# Minibinder variants against a bacterial RNA ribose methyltransferase family protein

The target is a bacterial protein annotated as containing an RNA 2'-O ribose methyltransferase substrate binding domain. The sequence shown may be only one domain of it.

Target sequence: MIVSSKNQKVKDIRRFLRCKGDRAVLEGPHLVQEAIASGLELDLVLATSTFLASAEARKLLPDLATPVSTVDEQILEDLCDADSPKGILAVVHLSRSGLGALPTLPETGVYVYGHQLQDPGNLGALARTAEAFGVSALLLSPNSVHPNHPRALRASAGSLLRQPVAVGVEPAELATLALPVEPTSVALVPRGGTPLEEFRSSLPLLLFVGSEGGGLPDSILEQADALLTIPIAEPVESLNVTVAVSDEAV

The binder is a helical minibinder of 67 residues.

Starting sequence: MSKRQRRFQAWIKMIMLRHTKASTYVRKKALEANDDLTEEEFEEQNKALDEELEEADEELEKLYAEN

The site on the target includes helix residues such as Thr129, Phe133 and Leu196, nonpolar strand residues such as Leu188, Leu207 and Val209, and a loop carrying Gly210 and Glu212. The binder lays its first helix across this surface. All structures and binding effects described here are computed, not measured.

Each variant adds one mutation to the parent, meaning the best design up to that point.

## Tryptophan 11 to arginine

Binder Trp11 sits among target Val110, Val112, Thr129, Ala130, Phe133, Val135 and Leu207, and hydrogen-bonds to the side chain and backbone of Thr129. Does arginine improve complementarity here?

Prediction: No, binding is expected to worsen, and the starting design remains the parent. The variant cannot be placed reliably on the target. A likely reason is the cost of burying a charge among mostly nonpolar side chains.

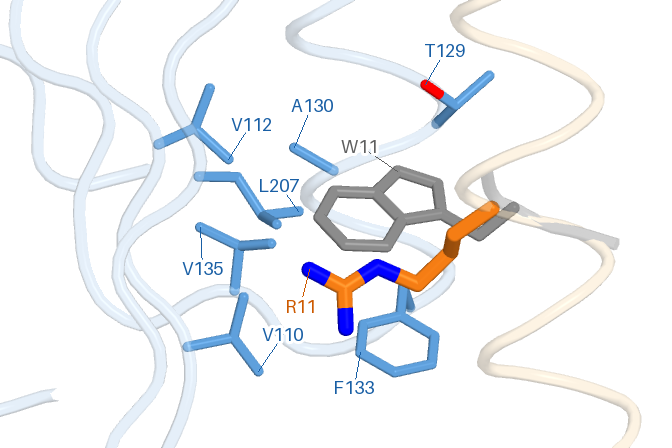
Tryptophan 11 (gray) to arginine (orange), overlaid on the parent's pose, with target residues including Val110, Thr129 and Phe133 in blue. Only one of the repeated predictions is pictured each time, with dashes for its possible hydrogen bonds; some don't hold up in repeat predictions, and the text doesn't count them.

## Tryptophan 11 to tyrosine

Tyrosine offers a smaller aromatic ring where binder Trp11 meets target Thr129, Phe133 and the nearby valines. Is this variant affinity-enhancing, affinity-reducing or neutral?

Prediction: Affinity-reducing in the model, so the parent stays. No dependable binding arrangement emerges. An aromatic ring alone seems insufficient, and tyrosine's hydroxyl may be poorly accommodated in this greasy pocket.

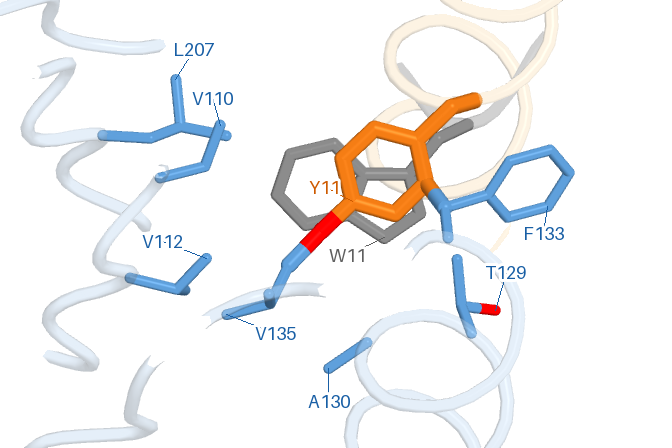
Tryptophan 11 to tyrosine, near target Thr129, Phe133 and Val135.

## Histidine 19 to isoleucine

Binder His19 hydrogen-bonds to the backbone of target Gly210. How is binding affected by isoleucine in its place?

Prediction: Negatively, as computed, and the mutation is dropped. The binder's placement becomes uncertain. Isoleucine's branched side chain has neither histidine's shape nor its hydrogen-bonding atoms, which plausibly loosens the hold on the target loop.

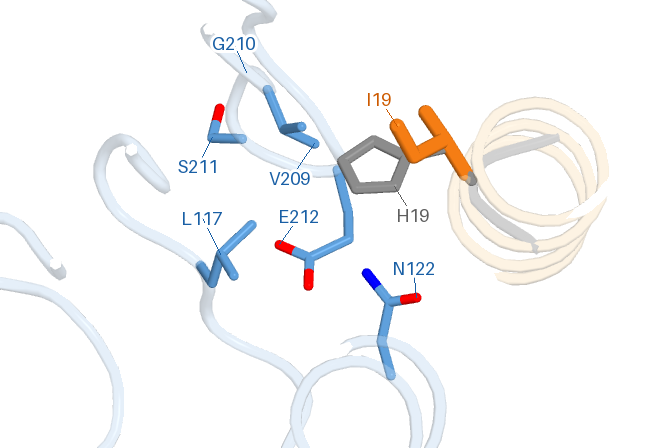
Histidine 19 to isoleucine, overlaid on the parent's pose, near target Asn122, Gly210 and Glu212.

## Tryptophan 11 to methionine

Binder Trp11 reaches from target Thr129 and Phe133 to the strand residues Val110 and Leu207. Does methionine improve complementarity at the interface?

Prediction: Yes, modelled binding improves greatly, and this variant becomes the parent. Met11 keeps only the contact with target Phe133, which binder Ala10 and Met14 now also touch, while binder Leu17 reaches target Ile230. Binder Phe8 leaves target Phe133, and binder Ile15 leaves target Val209.

A flexible, nonpolar side chain may let the helix settle better than a rigid ring or a charge does. Tryptophan's wider contacts and hydrogen bonds do not guarantee the better design.

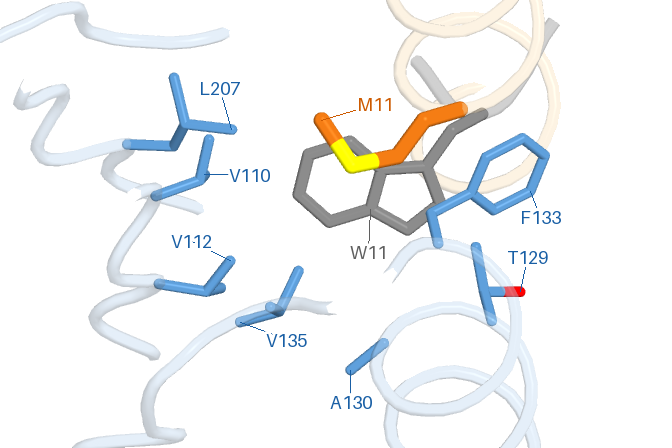
Tryptophan 11 to methionine, near target Thr129, Phe133 and Leu207.

## Glutamine 5 to methionine

Binder Gln5 hydrogen-bonds to the backbone of target Phe199 and rests against target Arg200. Would you classify the methionine variant as affinity-enhancing, affinity-reducing or neutral?

Prediction: Affinity-reducing by computation, so Gln5 stays. Met5 only grazes target Arg200 and loses the hydrogen bond, suggesting that a polar side chain better suits this loop.

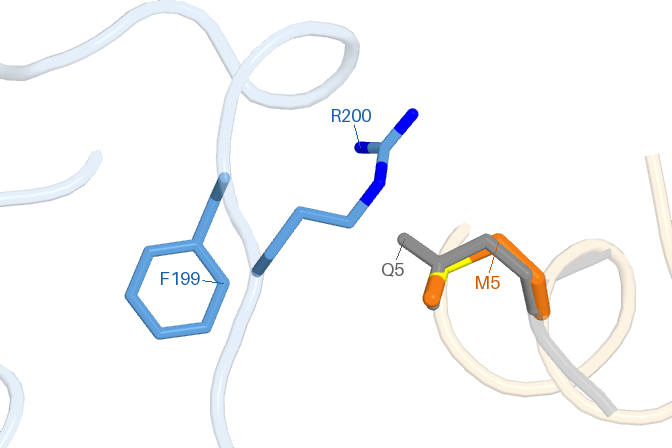
Glutamine 5 to methionine, beside target Phe199 and Arg200.

## Histidine 19 to phenylalanine

In the current parent, binder His19 hydrogen-bonds to target Asn122 and the Gly210 backbone, and lies against target Val209 and Glu212. How does phenylalanine affect binding?

Prediction: Very negatively in the model, and the parent stands. The complex is too uncertain to assign contacts. Phenylalanine keeps a flat ring, but its extra bulk and lack of ring nitrogens probably suit these polar partners poorly.

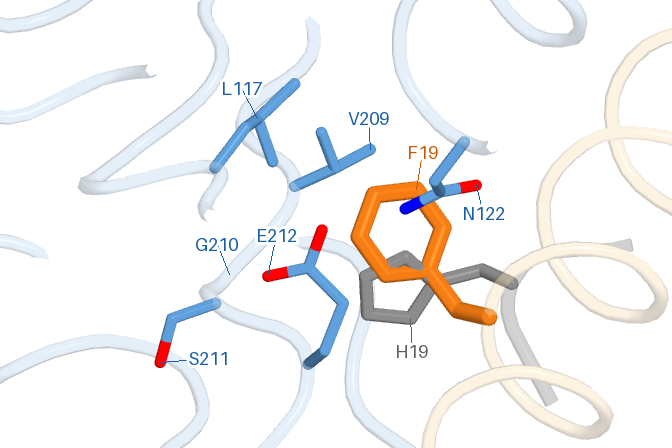
Histidine 19 to phenylalanine, near target Asn122, Val209 and Gly210.

## Alanine 22 to glycine

Binder Ala22 rests against target Asn122. Does trimming it to glycine improve the fit?

Prediction: No, predicted binding worsens, and Ala22 is kept. Gly22 merely brushes target Glu212, and binder His19 loses its hydrogen bond to target Asn122. Removing the methyl group probably costs both packing and helix stability, since glycine makes a backbone more flexible.

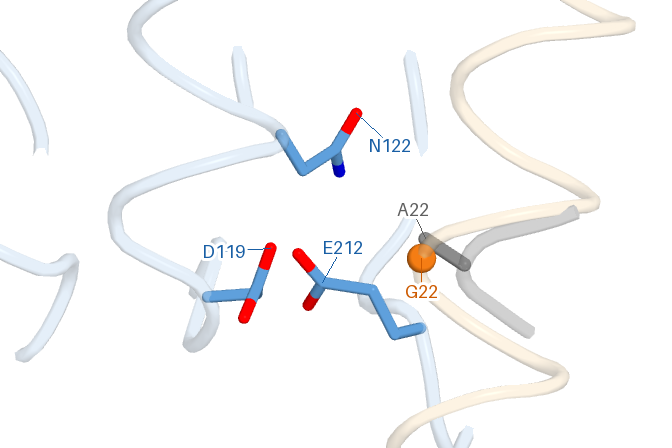
Alanine 22 to glycine, near target Asp119, Asn122 and Glu212.

## Histidine 19 to glutamine

Binder His19 hydrogen-bonds to target Asn122 and Gly210 while touching Val209 and Glu212. Is a change to glutamine, also polar, affinity-enhancing, affinity-reducing or neutral?

Prediction: Strongly affinity-reducing, as modelled, so His19 stays. Gln19 preserves the hydrogen bonds and the contact with target Val209, but not that with Glu212. Binder Ile15 gains target Val209, and binder Ile12 loses target Leu228. These shifts hardly explain so large a drop, though histidine's combination of ring shape and polarity may matter.

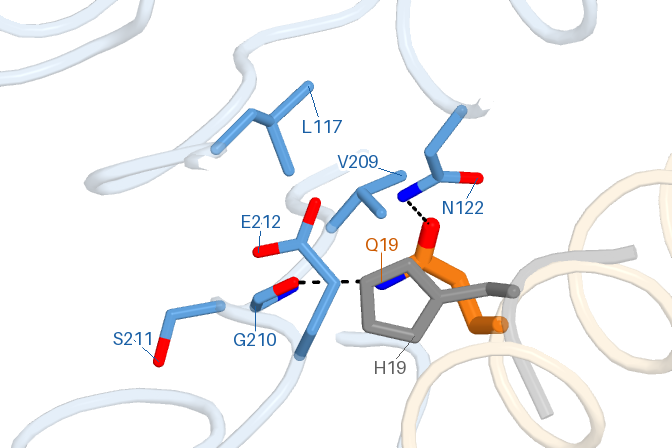
Histidine 19 to glutamine, near target Asn122, Gly210 and Glu212.

## Methionine 16 to phenylalanine

Binder Met16 nestles against target Leu188, Val189 and Ile230. What does phenylalanine do to binding?

Prediction: Computed binding becomes much worse, and the parent is retained. No trustworthy placement results. Both side chains are hydrophobic, so the likely problem is shape: a broad, rigid ring may not fit where a slender chain can bend.

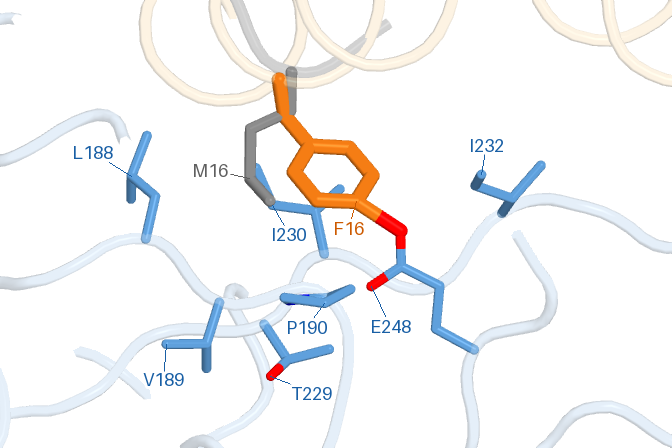
Methionine 16 to phenylalanine, near target Leu188, Val189 and Ile230.

## Alanine 10 to tryptophan

Binder Ala10 touches target Phe133. Does the much larger tryptophan improve complementarity?

Prediction: No, expected binding is essentially unchanged, and the mutation is not carried forward. Trp10 lies on target Thr129 and Ala132. Binder Phe8 gains target Phe133 and binder Met11 gains target Thr129, but binder Ile12, Met14 and Thr20 lose target Leu207, Phe133 and Ile232, respectively. The gains and losses may cancel.

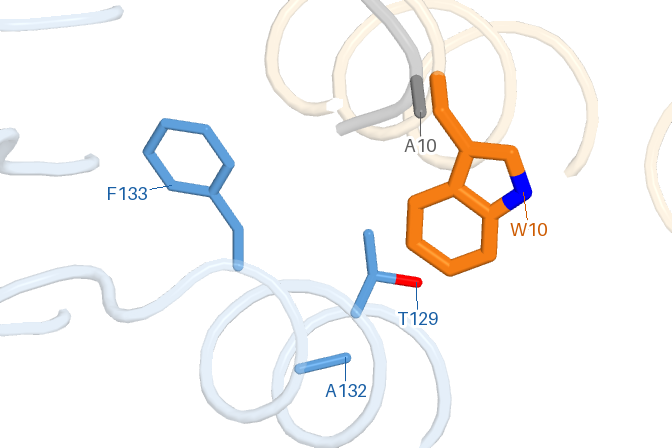
Alanine 10 to tryptophan, beside target Thr129, Ala132 and Phe133.

## Methionine 14 to histidine

Binder Met14 lies across target Thr129 and Phe133. Does histidine enhance affinity, reduce it or leave it alone?

Prediction: The modelled effect is about neutral, and Met14 stays. His14 touches the same target residues, suggesting a tolerant position. Elsewhere, binder Phe8 gains target Leu196, binder His19 loses target Asn122 and Glu212, and binder Thr20 loses target Ile232.

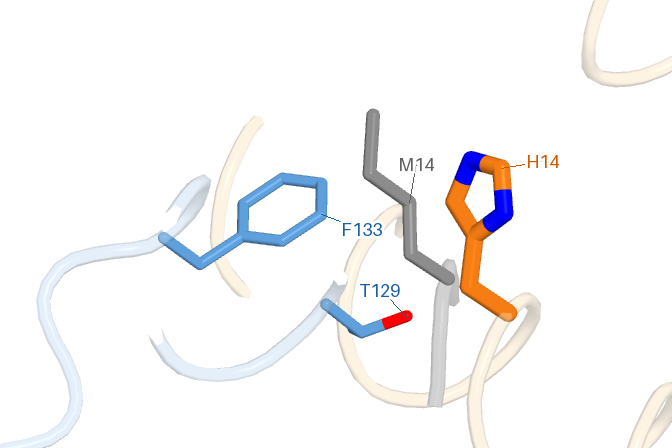
Methionine 14 to histidine, beside target Thr129 and Phe133.

## Alanine 22 to valine

The methyl group of binder Ala22 meets target Asn122. How is binding affected by the bulkier valine?

Prediction: Negatively, by computation, so the parent is unchanged. Val22 touches target Asp119, Asn122 and Glu212, and binder Phe8 gains leucine contacts. However, binder Gln5 loses its hydrogen bond to target Phe199, and binder Ile12 and Leu17 lose target Leu207 and Ile230. Valine may nudge the helix out of position and, like glycine, is less suited to helices than alanine.

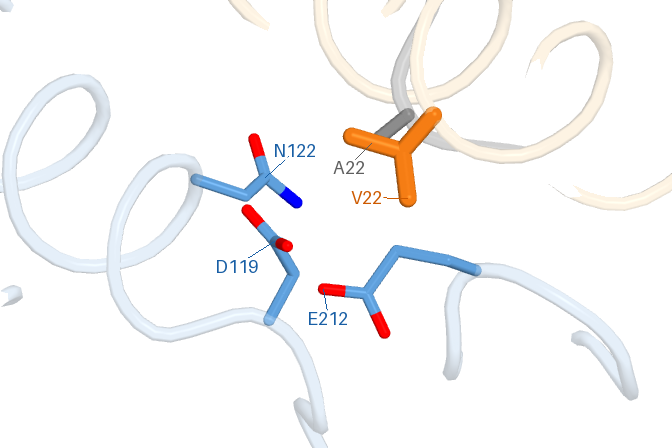
Alanine 22 to valine, near target Asp119, Asn122 and Glu212.

## Glutamate 52 to valine

Binder Glu52, in the second helix, makes no lasting contact with the target. Does valine make the binder a better match?

Prediction: Yes, predicted binding improves, and the new parent carries Met11 and Val52. Val52 has no persistent target contact either, and binder His19 loses its hydrogen bond to target Asn122 and its contact with Glu212. The contacts do not explain the gain, which might arise indirectly from the binder's charge or internal packing.

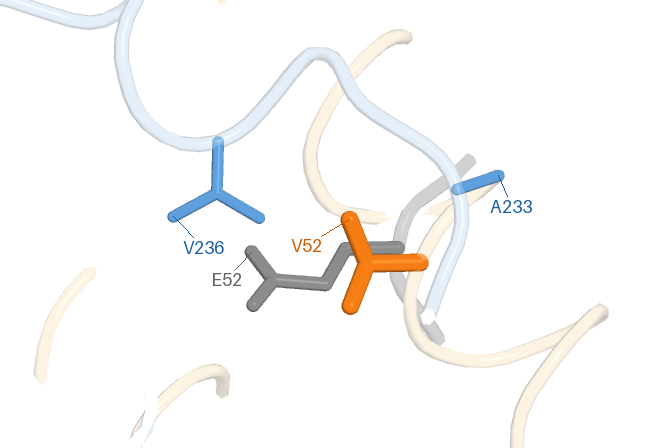
Glutamate 52 to valine, with target Ala233 and Val236.

## Serine 23 to proline

Binder Ser23, in the first helix, touches target Glu212 and hydrogen-bonds to its backbone. Is the proline variant affinity-enhancing, affinity-reducing or neutral?

Prediction: Strongly affinity-reducing in the model, so Ser23 stays. Pro23 scarcely reaches target Glu212, and the hydrogen bond disappears. Among other shifts, binder Ala22 loses target Asn122 and binder Leu17 loses target Ile230. Proline lacks both a hydroxyl and a backbone amide hydrogen, so it probably distorts the helix as well as removing a polar link.

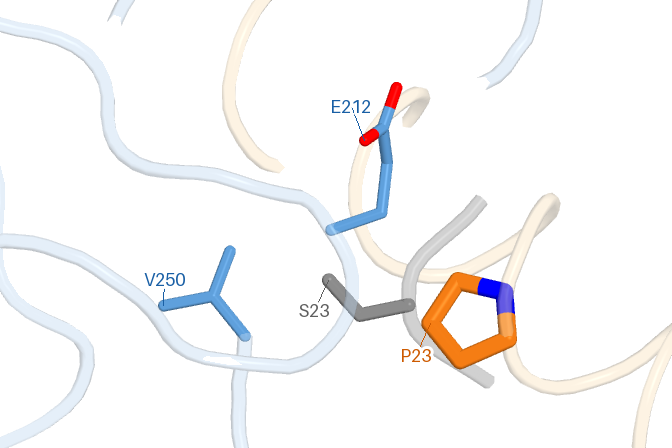
Serine 23 to proline, with target Glu212 and Val250.

## Arginine 7 to phenylalanine

Binder Arg7 hydrogen-bonds to the backbone of target Ala132 and leans on target Phe133. How does binding respond to phenylalanine?

Prediction: Hardly at all, as computed, and Arg7 is kept. Phe7 retains the contact with target Phe133 without the hydrogen bond. Binder Gln5 switches its backbone partner from target Phe199 to Ser201, and binder Gln9 gains a hydrogen bond to the backbone of target Leu196, which may compensate.

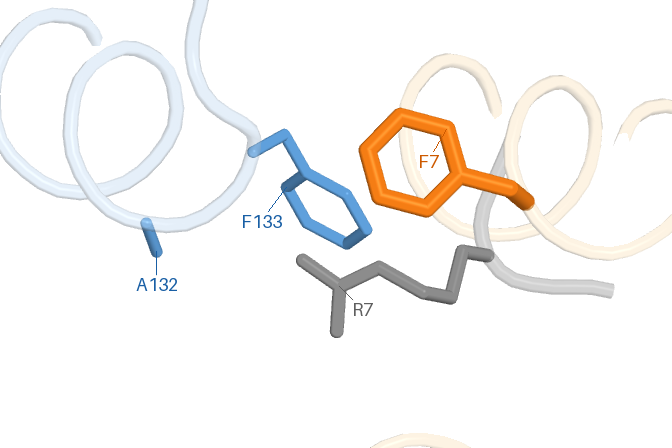
Arginine 7 to phenylalanine, beside target Ala132 and Phe133.

## Methionine 14 to isoleucine

Binder Met14 still contacts target Thr129 and Phe133. Does branched isoleucine improve complementarity there?

Prediction: No, modelled binding is about the same, and the parent stays. Ile14 keeps the same partners, while binder Glu55 loses a hydrogen bond to the backbone of target Ala233. As with histidine, covering this patch seems to matter more than the exact side chain.

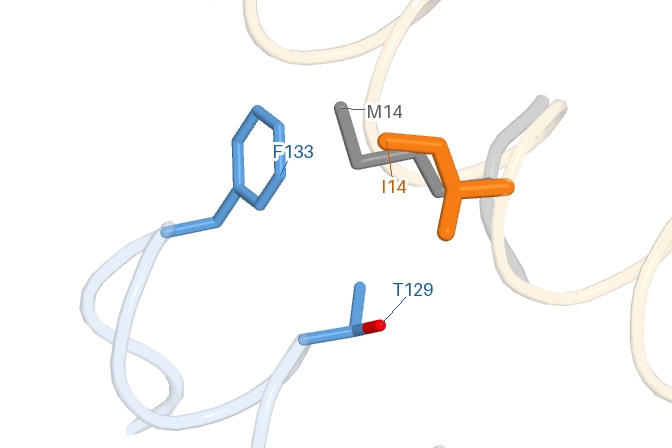
Methionine 14 to isoleucine, beside target Thr129 and Phe133.

## Arginine 18 to asparagine

Binder Arg18 rests on Ala125 in a target helix. Would you classify the asparagine variant as affinity-enhancing, affinity-reducing or neutral?

Prediction: Affinity-enhancing, as modelled, and the mutation is kept. Asn18 still touches target Ala125. Binder His19, Ala22 and Asn67 gain contacts with target Glu212, Asp119 and Phe133, respectively, while binder Ile12 loses target Leu207. A shorter, uncharged side chain may let this part of the helix sit closer to the target loops.

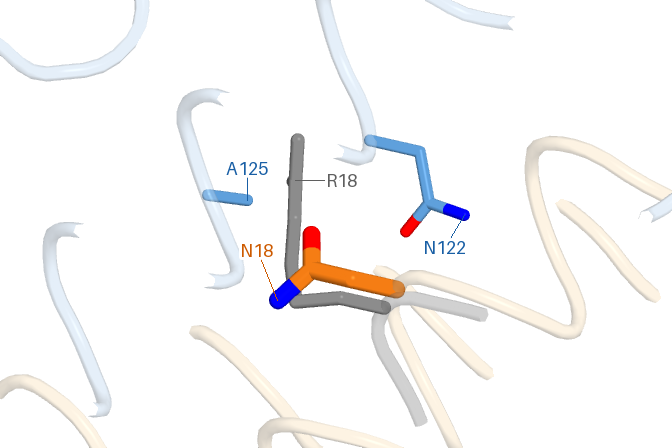
Arginine 18 to asparagine, near target Asn122 and Ala125.

## The resulting design

The best design overall combines tryptophan 11 to methionine, glutamate 52 to valine and arginine 18 to asparagine. It is predicted to bind far better than the starting design, and its interface is modelled with confidence.

Final sequence: MSKRQRRFQAMIKMIMLNHTKASTYVRKKALEANDDLTEEEFEEQNKALDEVLEEADEELEKLYAEN

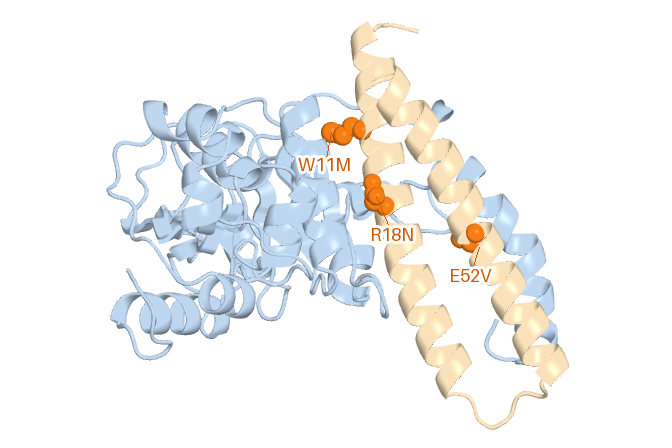
The whole final complex, with the target in pale blue, the binder in pale orange and the side chains that differ from the start as orange spheres.

## What this target wants from a binder

The predictions favor a helix with a nonpolar central face. Binder Phe8, Ile12 and Met16 cover the target surface around Leu188, Leu196, Phe199 and Ile230, while binder Met11, Met14 and Ile15 cover target Leu126, Thr129 and Phe133. Flexible methionine is preferred to the alternatives tried at binder positions 11 and 16.

On either side of this face, the predictions favor polar or small binder residues: Gln5 near target Arg200, His19 and Ser23 bonding to the backbone of target Gly210 and Glu212, and Ala22 beside target Asn122. They also prefer asparagine to arginine at binder position 18, and valine to glutamate at 52, the latter for unclear reasons. Binder positions 7, 10 and 14 tolerate the mutations tried without benefiting.

In the binder, the predictions argue against arginine or large aromatic rings at 11, phenylalanine at 16, methionine at 5, glycine or valine at 22, and proline at 23. They also argue against replacing His19, even with a residue that preserves its hydrogen bonds.